# Mutations at the interface of an antibody Fv and a DUF2624 family protein

A phenylalanine on a helix of the target, a DUF2624 family protein from Sporosarcina, sits where the heavy chain (HC) and light chain (LC) of a designed antibody Fv meet. None of these binders has been made or assayed, so every structure and binding effect is a prediction.

Target sequence: MDVLQLIQQMKMLSDDEAKRYAAENGVQLSIAEIQQLRPLLDEVSLSWLFTGVPPSFIERIAQIIGYEKTQYYLQQHRLQ

Starting Fv: VH: QITLKESGPTLVKPTQTLTLTCTVSGFSLTGAAVHWIRQPPGKALEWLGVILFLGLKVYNAAFMSRLTITKDNSKNQVVLTMNNMDPVDTATYYCARPGFIAGSSAYWGQGTLVTVSS VL: DIQMTQSPSSLSASVGDRVTITCKASQDISDHLAWYQQKPGKAPKLLIYDASSRFTGVPDRFSGSGYGTDFTFTISSLQPEDIATYFCQQLYDSSGTFGQGTKLEIK

Backbone model:
Amino acid sequence: MDVLQLIQQMKMLSDDEAKRYAAENGVQLSIAEIQQLRPLLDEVSLSWLFTGVPPSFIERIAQIIGYEKTQYYLQQHRLQ
Amino acid sequence: QITLKESGPTLVKPTQTLTLTCTVSGFSLTGAAVHWIRQPPGKALEWLGVILFLGLKVYNAAFMSRLTITKDNSKNQVVLTMNNMDPVDTATYYCARPGFIAGSSAYWGQGTLVTVSS
Amino acid sequence: DIQMTQSPSSLSASVGDRVTITCKASQDISDHLAWYQQKPGKAPKLLIYDASSRFTGVPDRFSGSGYGTDFTFTISSLQPEDIATYFCQQLYDSSGTFGQGTKLEIK
């Protein structure tokens, strides 16, 4: 499955399905957080595979799920 | 320090399968994507594909019929397999790790030259 | 495949000169373009991403601009250490096509 197909599949998930998918991948999200994160799927770019995720996009995630939770998942997965 | 090193055969015959291993150090494959890129002598770079930290793969459409990228997180290894090699596939093959956040450092291996000839 | 046409194929300039290199995409790629520097025998280094954003540690003399199909990379004042081949890459789709490169030499 390529990344673009995955993004389209994620857009088709219900809120409960998205919450379950995140939990299966080690990410605990509330339904409210999922609803706020969902529009950000339209901003995901294939170029980020080469360049990395923009810091401004990480900031927008932190504003939704909180800075502490954002830093926890970044550190837990050793993402820099 | 973060390093990537390509290893494998330097000479293959036409129609044979190439297998290259990228051995990484200084970071975990569970937290990083690894790309394969090649450069034929005197020609432009060609992106082959990427394996993401969760194991999802994206291949260049021009190569996807012959190309497989796998990894073993516990061995710190990413493996490129390319079937049906042809002399036009002669190139230096690189593995590379981009930064996860844009603006962070990207790291490349030194590359390995693979020659395809009879 | 999205084709990337880079020009010129080679360029000779003096220290202190302004250097301009262009890439043209065969279709609209928005701002999804990167510029790389590659010195002989070395792996490429990313300089510019998203057409105009400078990568970490890249000197201010390197810049990029453009949107759609026409993109420009500029070195505002050429330095001796800037001898290299420069490539663009489209990052719009999964072909990730590179330009053929511009070899930059010092007079």
């Amino acid at each position: 499955m390529d990344v673009l197909q995955l993004i389209q599949q994620m857009k088709m998930l219900s809120d409960d399905e998205a919450k379950r998918y995140a939990a299966e991948n080690g990410v605990q999200l509330s339904i409210a957080e999922i609803q706020q994160l969902r529009p950000l799927l339209d901003e995901v770019s294939l170029s980020w595979l080469f360049t990395g995720v923009p810091p401004s996009f990480i900031e927008r995630i932190a504003q939704i799920i909180g800075y502490e939770k954002t830093q926890y998942y970044l550190q837990q997965h050793r993402l820099q | 320090q973060i390093t990537l090193k390509e290893s494998g055969p330097t000479l293959v015959k036409p129609t044979q399968t190439l297998t290259l291993t990228c051995t990484v150090s200084g970071f975990s494959l569970t937290g990083a994507a690894v790309h394969w890129i090649r450069q034929p002598p005197g020609k432009a770079l060609e992106w082959l594909g990427v394996i993401l930290f969760l194991g999802l793969k994206v291949y260049n459409a021009a190569f996807m019929s012959r190309l497989t990228i796998t990894k073993d997180n516990s061995k710190n290894q990413v493996v490129l397999t390319m079937n049906n090699m042809d002399p036009v596939d002669t190139a230096t093959y690189y593995c590379a790790r981009p930064g996860f956040i844009a603006g962070s450092s990207a790291y490349w291996g030194q590359g390995t030259l693979v020659t395809v000839s009879s | 495949d999205i084709q990337m046409t880079q020009s010129p194929s080679s360029l000779s300039a003096s220290v202190g000169d302004r250097v301009t290199i262009t890439c043209k995409a065969s279709q609209d790629i928005s701002d999804h373009l990167a510029w790389y520097q590659q010195k002989p025998g070395k792996a490429p280094k990313l300089l510019i991403y998203d057409a105009s954003s400078r990568f970490t540690g890249v000197p201010d003399r390197f810049s990029g601009s453009g949107y759609g199909t026409d993109f420009t990379f500029t070195i505002s004042s050429l330095q001796p250490e800037d001898i290299a081949t420069y490539f663009c890459q489209q990052l719009y789709d999964s072909s990730g096509t590179f330009g053929q490169g511009t070899k930059l030499e010092i007079k």

Numbering runs sequentially along each chain, not by an antibody scheme. Binder residues carry HC or LC, and unprefixed residues belong to the target.

At the start, that phenylalanine, Phe50, is surrounded by HC His35, HC Trp47, LC Gln89 and LC Leu91. HC His35 also hydrogen-bonds to the Leu49 backbone. CDR-H2 covers Val3, Leu6, Leu49 and Leu79, while CDR-H3 forms backbone hydrogen bonds with Val53 and Gln80. Each step builds on the best design so far, and only mutations that bring a predicted gain are carried forward.

## Step 1: HC valine 58 to isoleucine and LC serine 94 to glutamine

Together, these mutations leave predicted binding about the same. In CDR-H2, the longer HC Ile58 keeps Val3 and also reaches Leu49. In CDR-L3, LC Ser94 only grazes Leu46, and glutamine adds equally faint contacts with Asp2 and Val3.

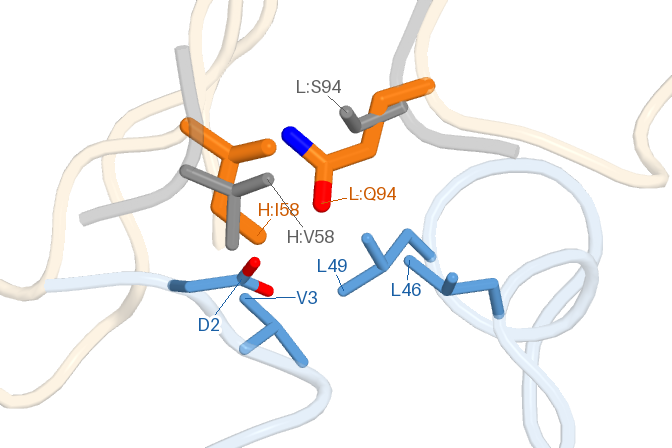
HC valine 58 to isoleucine and LC serine 94 to glutamine, with old side chains gray, new ones orange, and target Asp2, Val3, Leu46 and Leu49 blue. Dashes in these pictures mark polar contacts in a single prediction; the text follows the consensus of the predictions, so the two can differ.

## Step 2: HC glycine 31 to serine and HC leucine 52 to tyrosine

Predicted binding is weaker with this pair. Beforehand, HC Gly31 skims His77, Arg78 and Leu79, and HC Leu52 rests on Leu49. The variant cannot be placed reliably on the target. Either larger side chain might crowd the interface, but their effects are not separated.

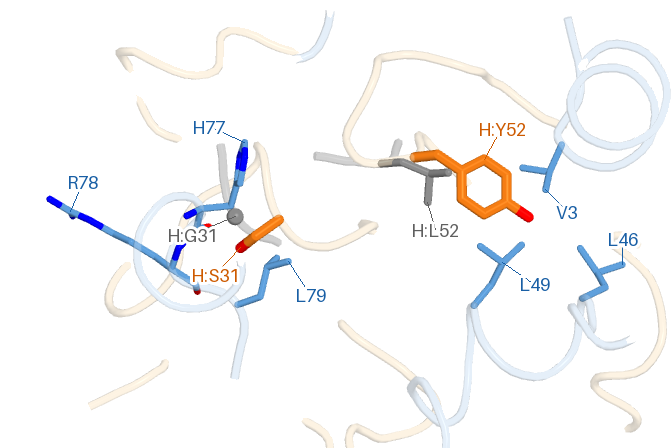
HC glycine 31 to serine and HC leucine 52 to tyrosine, overlaid on the earlier pose near Leu49, His77, Arg78 and Leu79.

## Step 3: LC serine 94 to tryptophan

Tryptophan brings a predicted loss. The serine lightly touches Leu46, whereas the variant has no dependable modelled pose. Since flexible glutamine is tolerated here in step 1, the rigid indole may simply be too bulky.

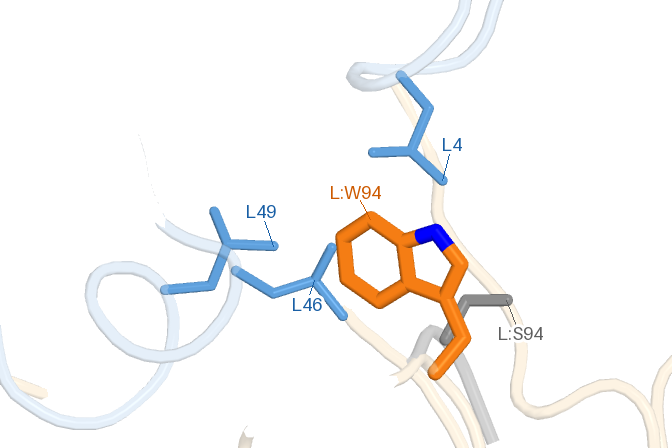
LC serine 94 to tryptophan, with Leu4, Leu46 and Leu49.

## Step 4: HC proline 98 to valine

With valine at this CDR-H3 position, predicted binding is stronger, and the mutation is kept. Proline only brushes Leu49 and Phe50, while valine settles against Phe50 and Thr51. The closer nonpolar fit appears to outweigh the packing lost between HC His35 and Leu49 and between HC Leu56 and Leu6.

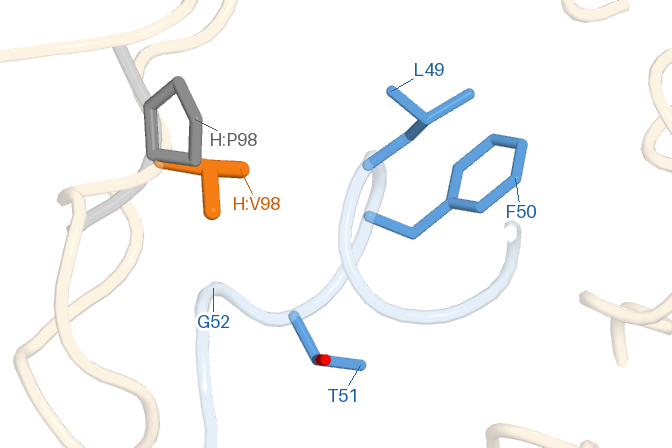
HC proline 98 to valine, beside Leu49, Phe50, Thr51 and Gly52.

## Step 5: HC phenylalanine 100 to glutamine and LC histidine 32 to threonine

The two mutations weaken predicted binding. HC Phe100 ordinarily lies among Val53, Leu74 and Leu79, its backbone bonded to Val53 and Gln80, and LC His32 contacts and hydrogen-bonds to Ser47. The variant's placement is uncertain. A polar amide is probably a poor replacement for a ring in that hydrophobic patch, although the LC mutation may contribute.

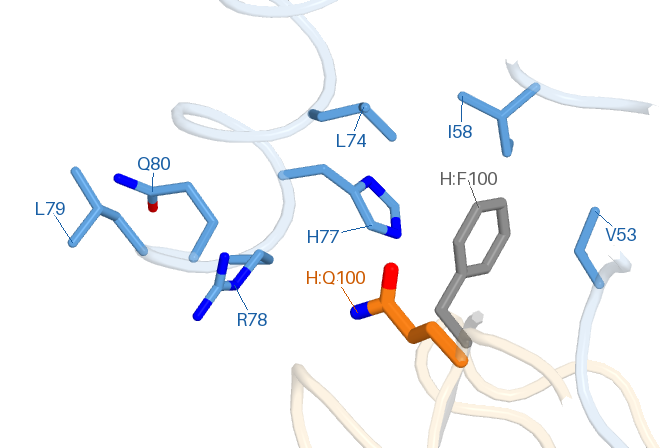
HC phenylalanine 100 to glutamine, among Val53, Ile58, Leu74, Leu79 and Gln80.

## Step 6: HC threonine 30 to glutamate and LC glycine 96 to phenylalanine

A large predicted gain follows, and both mutations join HC Val98 in the best design so far. HC Thr30 scarcely reaches His77, Arg78 and Leu79, but glutamate lies against the positively charged Arg78 and forms a salt bridge. LC Gly96 hardly meets Phe50, whereas phenylalanine covers Leu46, Leu49 and Phe50.

HC Ser28 also gains Arg78 and the contacts lost in step 4 return, while HC Val58 leaves Leu49 and HC Ile101 leaves Pro55. Charge pairing and hydrophobic filling are both plausible causes, and this step cannot distinguish them.

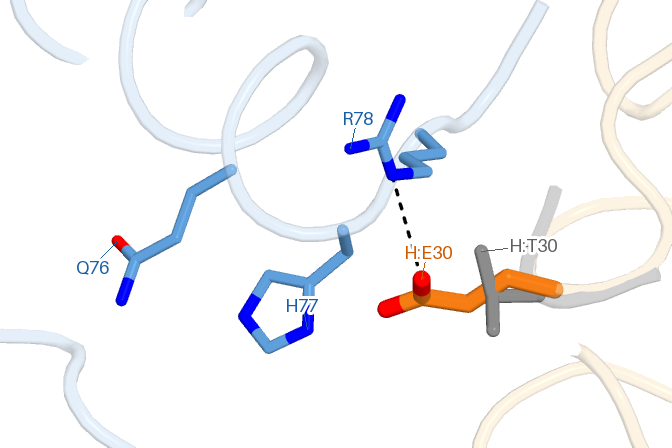
HC threonine 30 to glutamate, with Gln76, His77 and Arg78.

## Step 7: HC valine 98 to leucine

Leucine makes predicted binding much weaker. It touches Phe50 as valine does, but HC Glu30 loses its packing against Arg78 and HC Phe100 loses Leu74. New contacts, HC Leu54 with Asn25 and LC Leu46 with Thr51, suggest that leucine's shape shifts the Fv on the target.

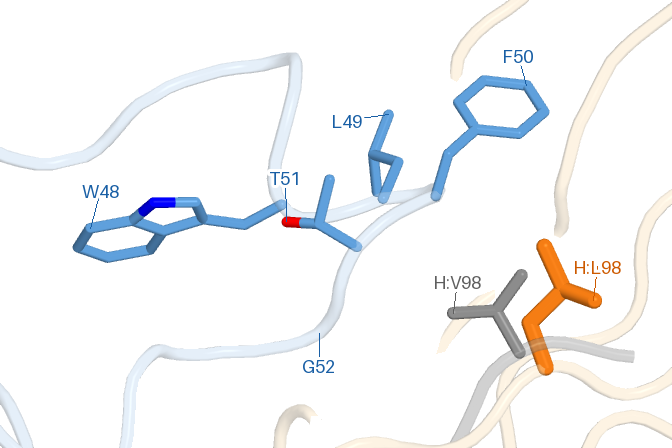
HC valine 98 to leucine, near Trp48, Leu49, Phe50 and Thr51.

## Step 8: HC isoleucine 101 to leucine and HC alanine 106 to isoleucine

Predicted binding is essentially unchanged by these CDR-H3 mutations. HC Leu101 retains isoleucine's packing and backbone hydrogen bond with Gln80 and adds Ile58. HC Ala106 has no consistent target contact, and its replacement only just reaches Phe50. Neither mutation is kept.

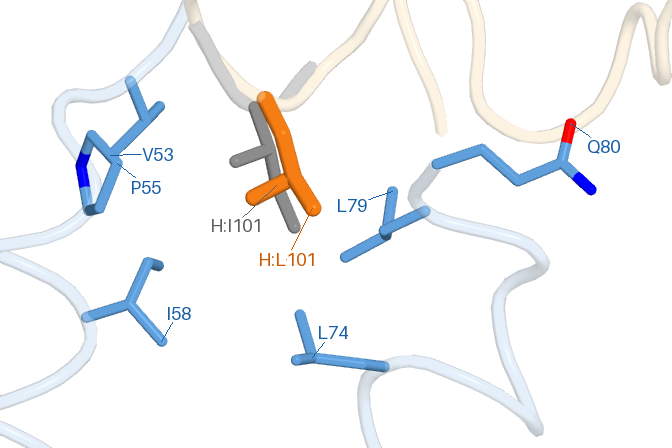
HC isoleucine 101 to leucine, with Pro55, Ile58 and Gln80.

## Step 9: HC isoleucine 101 to leucine and HC alanine 102 to lysine

This combination gives a predicted loss. HC Lys102 keeps alanine's Gly52 contact and backbone bond to Val53, and extends to Thr51 and Pro54. HC Leu101, however, lets go of Gln80 and makes only glancing contacts. Elsewhere, HC Phe100 gains Ile58 and LC His32 gains Ser47. Because the leucine is tolerated in step 8, lysine is the likelier cause, perhaps by displacing the loop.

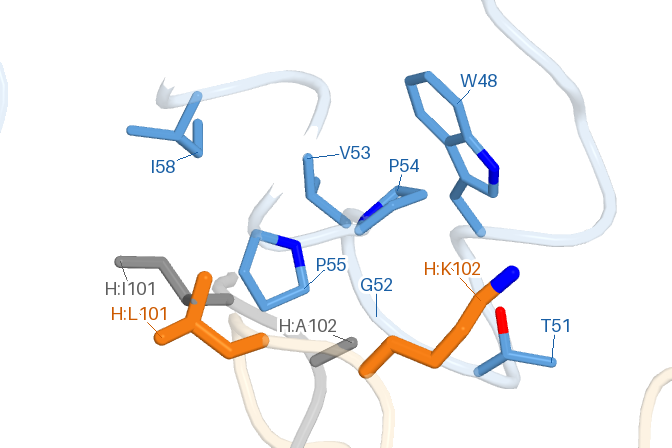
HC isoleucine 101 to leucine and HC alanine 102 to lysine, along Thr51, Gly52, Val53 and Pro54.

## Step 10: LC phenylalanine 96 to valine

Valine makes little difference to predicted binding, so phenylalanine stays. The smaller side chain holds Phe50 but gives up Leu46 and Leu49, and LC Gln89 loses Phe50. The ring's extra reach thus seems dispensable, suggesting that the predicted gain in step 6 comes from the Phe50 contact, HC Glu30, or both.

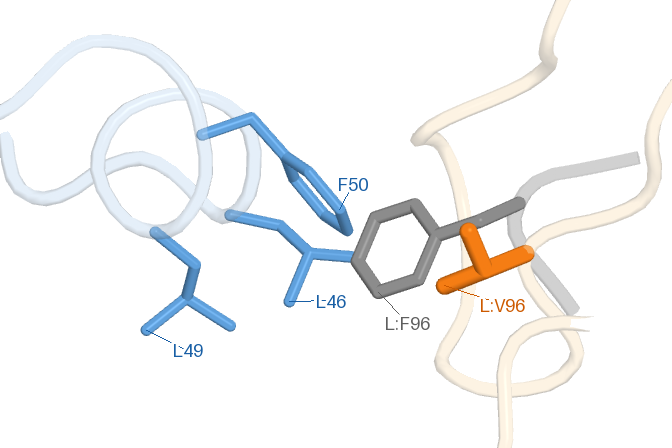
LC phenylalanine 96 to valine, facing Leu46, Leu49 and Phe50.

## Step 11: HC valine 98 to arginine

Predicted binding holds steady with arginine, and valine is retained. HC Arg98 preserves the Phe50 contact and adds Thr51, while HC Ile101 gains Pro55 and LC Leu46 gains Thr51. Size alone therefore cannot explain step 7. Arginine's slender, flexible stem may fit where leucine's forked end does not.

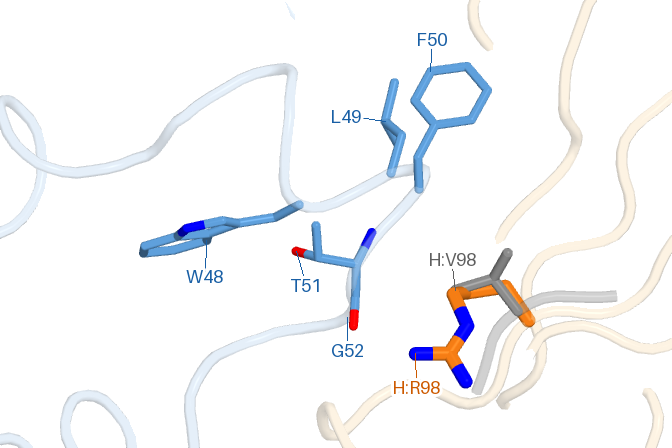
HC valine 98 to arginine, beside Trp48, Leu49, Phe50 and Thr51.

## Step 12: HC glycine 31 to glutamate

A second glutamate in CDR-H1 causes a large predicted loss. Where glycine passes lightly over His77, Arg78 and Leu79, HC Glu31 presses on Arg78, and both HC Ser28 and HC Glu30 lose their packing there. The new acid may compete for the same arginine, or the loop may need glycine's backbone freedom. An added contact between HC Ile101 and Pro55 does not compensate.

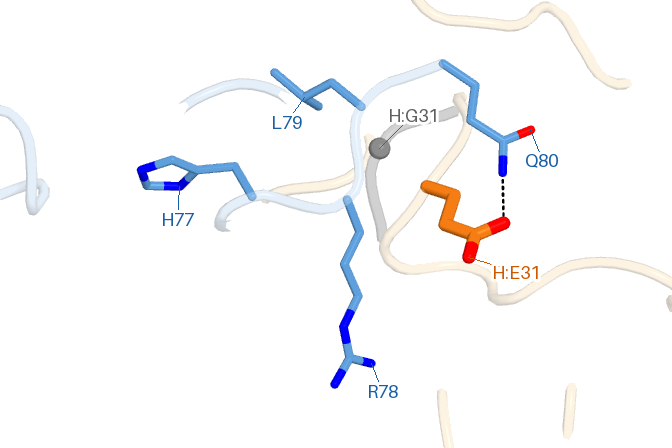
HC glycine 31 to glutamate, with His77, Arg78, Leu79 and Gln80.

## Step 13: HC alanine 102 to valine

Predicted binding is weaker with valine here. Alanine sits against Gly52 and makes a backbone hydrogen bond with Val53. Valine loses both, leaving marginal contact with Thr51 and Val53. Its branching close to the main chain probably holds the two backbones apart.

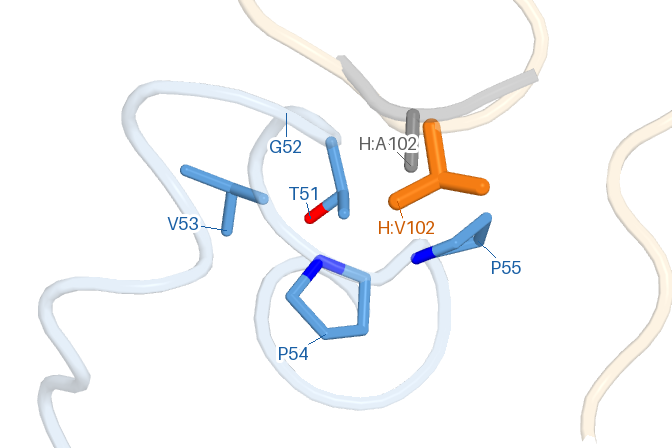
HC alanine 102 to valine, next to Thr51, Gly52, Val53 and Pro54.

## Step 14: HC valine 58 to leucine and HC isoleucine 101 to leucine

The two leucines yield no clear predicted gain or loss. HC Leu58 trades Val3 for Leu4, and HC Leu101 trades both interactions with Gln80 for packing against Ile58. HC Phe100 also picks up Ile58, while HC Val50 loses Leu49. These exchanges appear to balance.

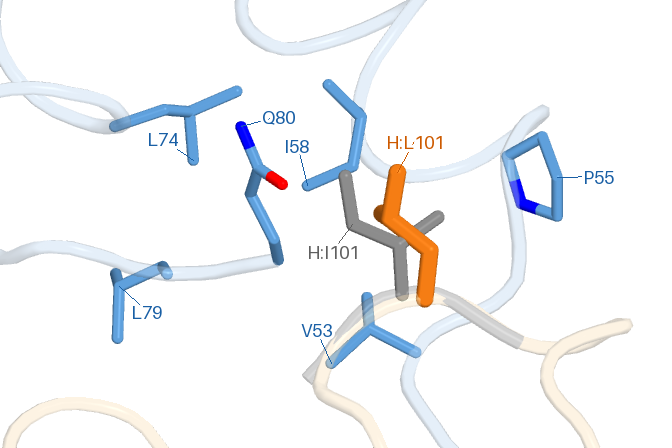
HC isoleucine 101 to leucine, near Val53, Ile58, Leu74 and Gln80.

## Step 15: HC valine 50 to glutamine and LC phenylalanine 96 to leucine

Predicted binding is far weaker for this variant. Both original residues lie against Leu49, but HC Gln50 hardly reaches it and LC Leu96 keeps only Phe50. HC Ser28 loses Arg78, HC Leu56 loses Leu6, and HC Lys57 loses its backbone bond to Met1. New contacts, including LC hydrogen bonds to Ser45 and Ser47, do not offset this. Given the tolerance seen in step 10, a polar glutamine beside Leu49 is the main suspect, though it is never tried alone.

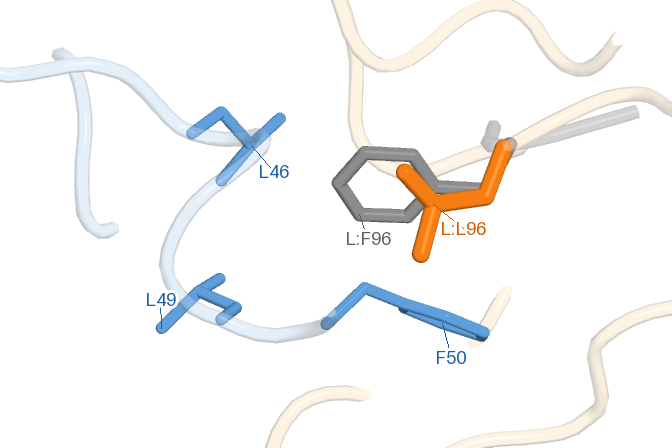
LC phenylalanine 96 to leucine, with Leu46, Leu49 and Phe50.

## Step 16: LC tyrosine 49 to aspartate

This framework mutation produces a predicted loss. The tyrosine leans on Thr51, which aspartate only grazes. A short, charged side chain presumably cannot replace the ring's broad packing surface.

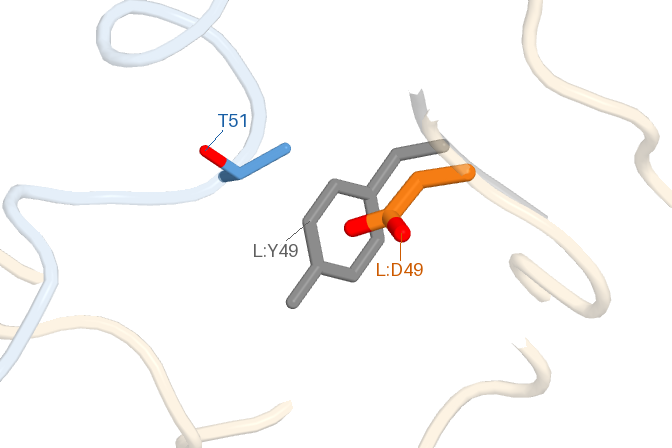
LC tyrosine 49 to aspartate, beside Thr51.

## Step 17: HC isoleucine 101 to threonine

Threonine weakens predicted binding. It gives up the packing and backbone bond with Gln80 and meets Ile58 instead, while HC Val58 gains Leu49. Leucine makes the same trade without net cost in step 14, so the contacts alone do not explain the result. Threonine's smaller, more polar side chain may be the difference.

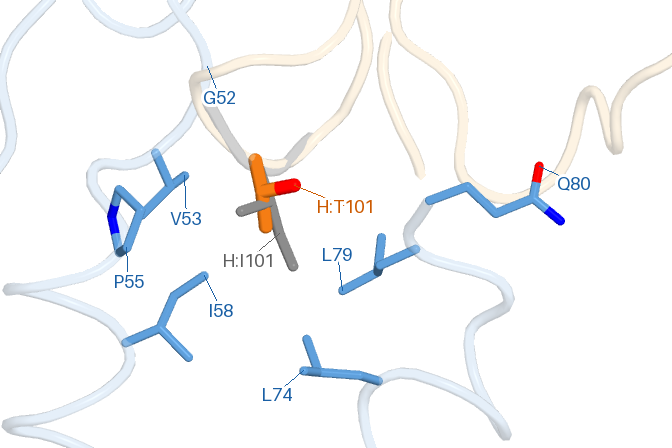
HC isoleucine 101 to threonine, with Val53, Pro55, Ile58 and Gln80.

## Step 18: HC valine 98 to glycine

Removing this side chain leads to a large predicted loss. Valine's contact with Phe50 disappears, and glycine makes no lasting contact of its own. HC Glu30 also loses its packing against Arg78, HC Val50 leaves Leu49, and HC Lys57 loses its bond to Met1. A gap beside Phe50 may loosen the wider interface.

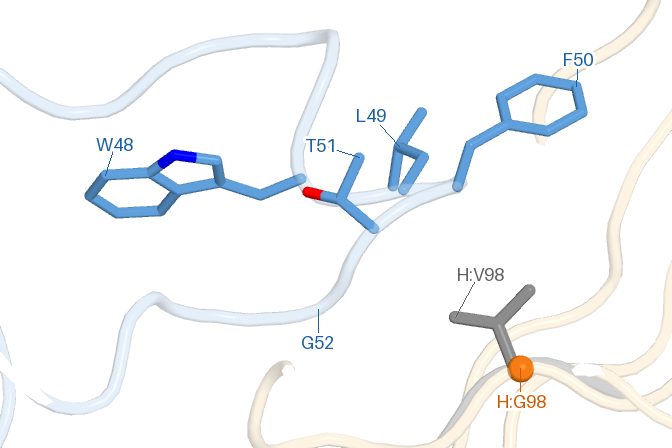
HC valine 98 to glycine, near Trp48, Leu49, Phe50 and Thr51.

## The final design

The best design overall comes from step 6 and carries HC threonine 30 to glutamate, HC proline 98 to valine and LC glycine 96 to phenylalanine. Its predicted binding is much stronger than that of the starting Fv, and its interface is modelled with confidence.

Final Fv: VH: QITLKESGPTLVKPTQTLTLTCTVSGFSLEGAAVHWIRQPPGKALEWLGVILFLGLKVYNAAFMSRLTITKDNSKNQVVLTMNNMDPVDTATYYCARVGFIAGSSAYWGQGTLVTVSS VL: DIQMTQSPSSLSASVGDRVTITCKASQDISDHLAWYQQKPGKAPKLLIYDASSRFTGVPDRFSGSGYGTDFTFTISSLQPEDIATYFCQQLYDSSFTFGQGTKLEIK

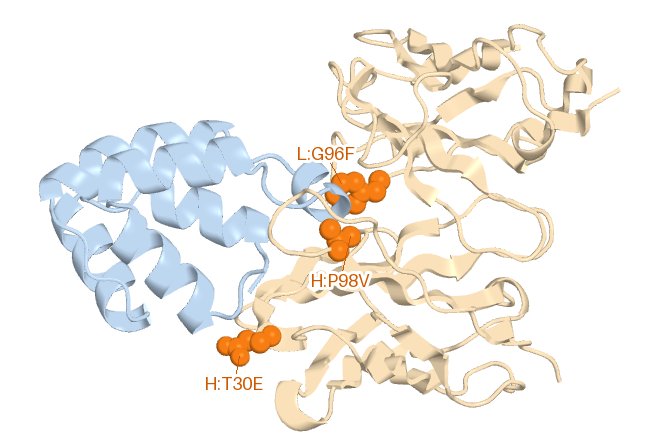
The whole final complex, with the target pale blue, the binder pale orange, and side chains that differ from the start as orange spheres.

## What this target wants from a binder

The predictions favor a snug, largely nonpolar pocket around Leu49 and Phe50, built from HC His35, HC Trp47, HC Val50, HC Leu52, HC Val98, LC Gln89, LC Leu91 and LC Phe96. Valine or arginine suits HC position 98, where proline does less well and leucine and glycine far less well. Phenylalanine or valine serves at LC position 96. Nearby, tyrosine is preferred to aspartate at LC position 49, over Thr51.

Along Gly52 and Val53, the models favor close backbone pairing with a small HC Ala102. They also favor an aromatic HC Phe100 against Val53, Leu74 and Leu79, and isoleucine or leucine at HC position 101. CDR-H2 holds the target's N-terminus through the backbone of HC Lys57 and the aliphatic side chains on either side.

At Arg78, the favored arrangement is a single glutamate at HC position 30, with HC Ser28 and HC Gly31 preserved. Every large predicted loss disturbs some existing packing on this arginine, even when the mutation lies in another loop. The predictions argue against a second acid at HC position 31, tryptophan at LC position 94, bulk at HC position 102 and, less certainly, glutamine at HC positions 50 and 100.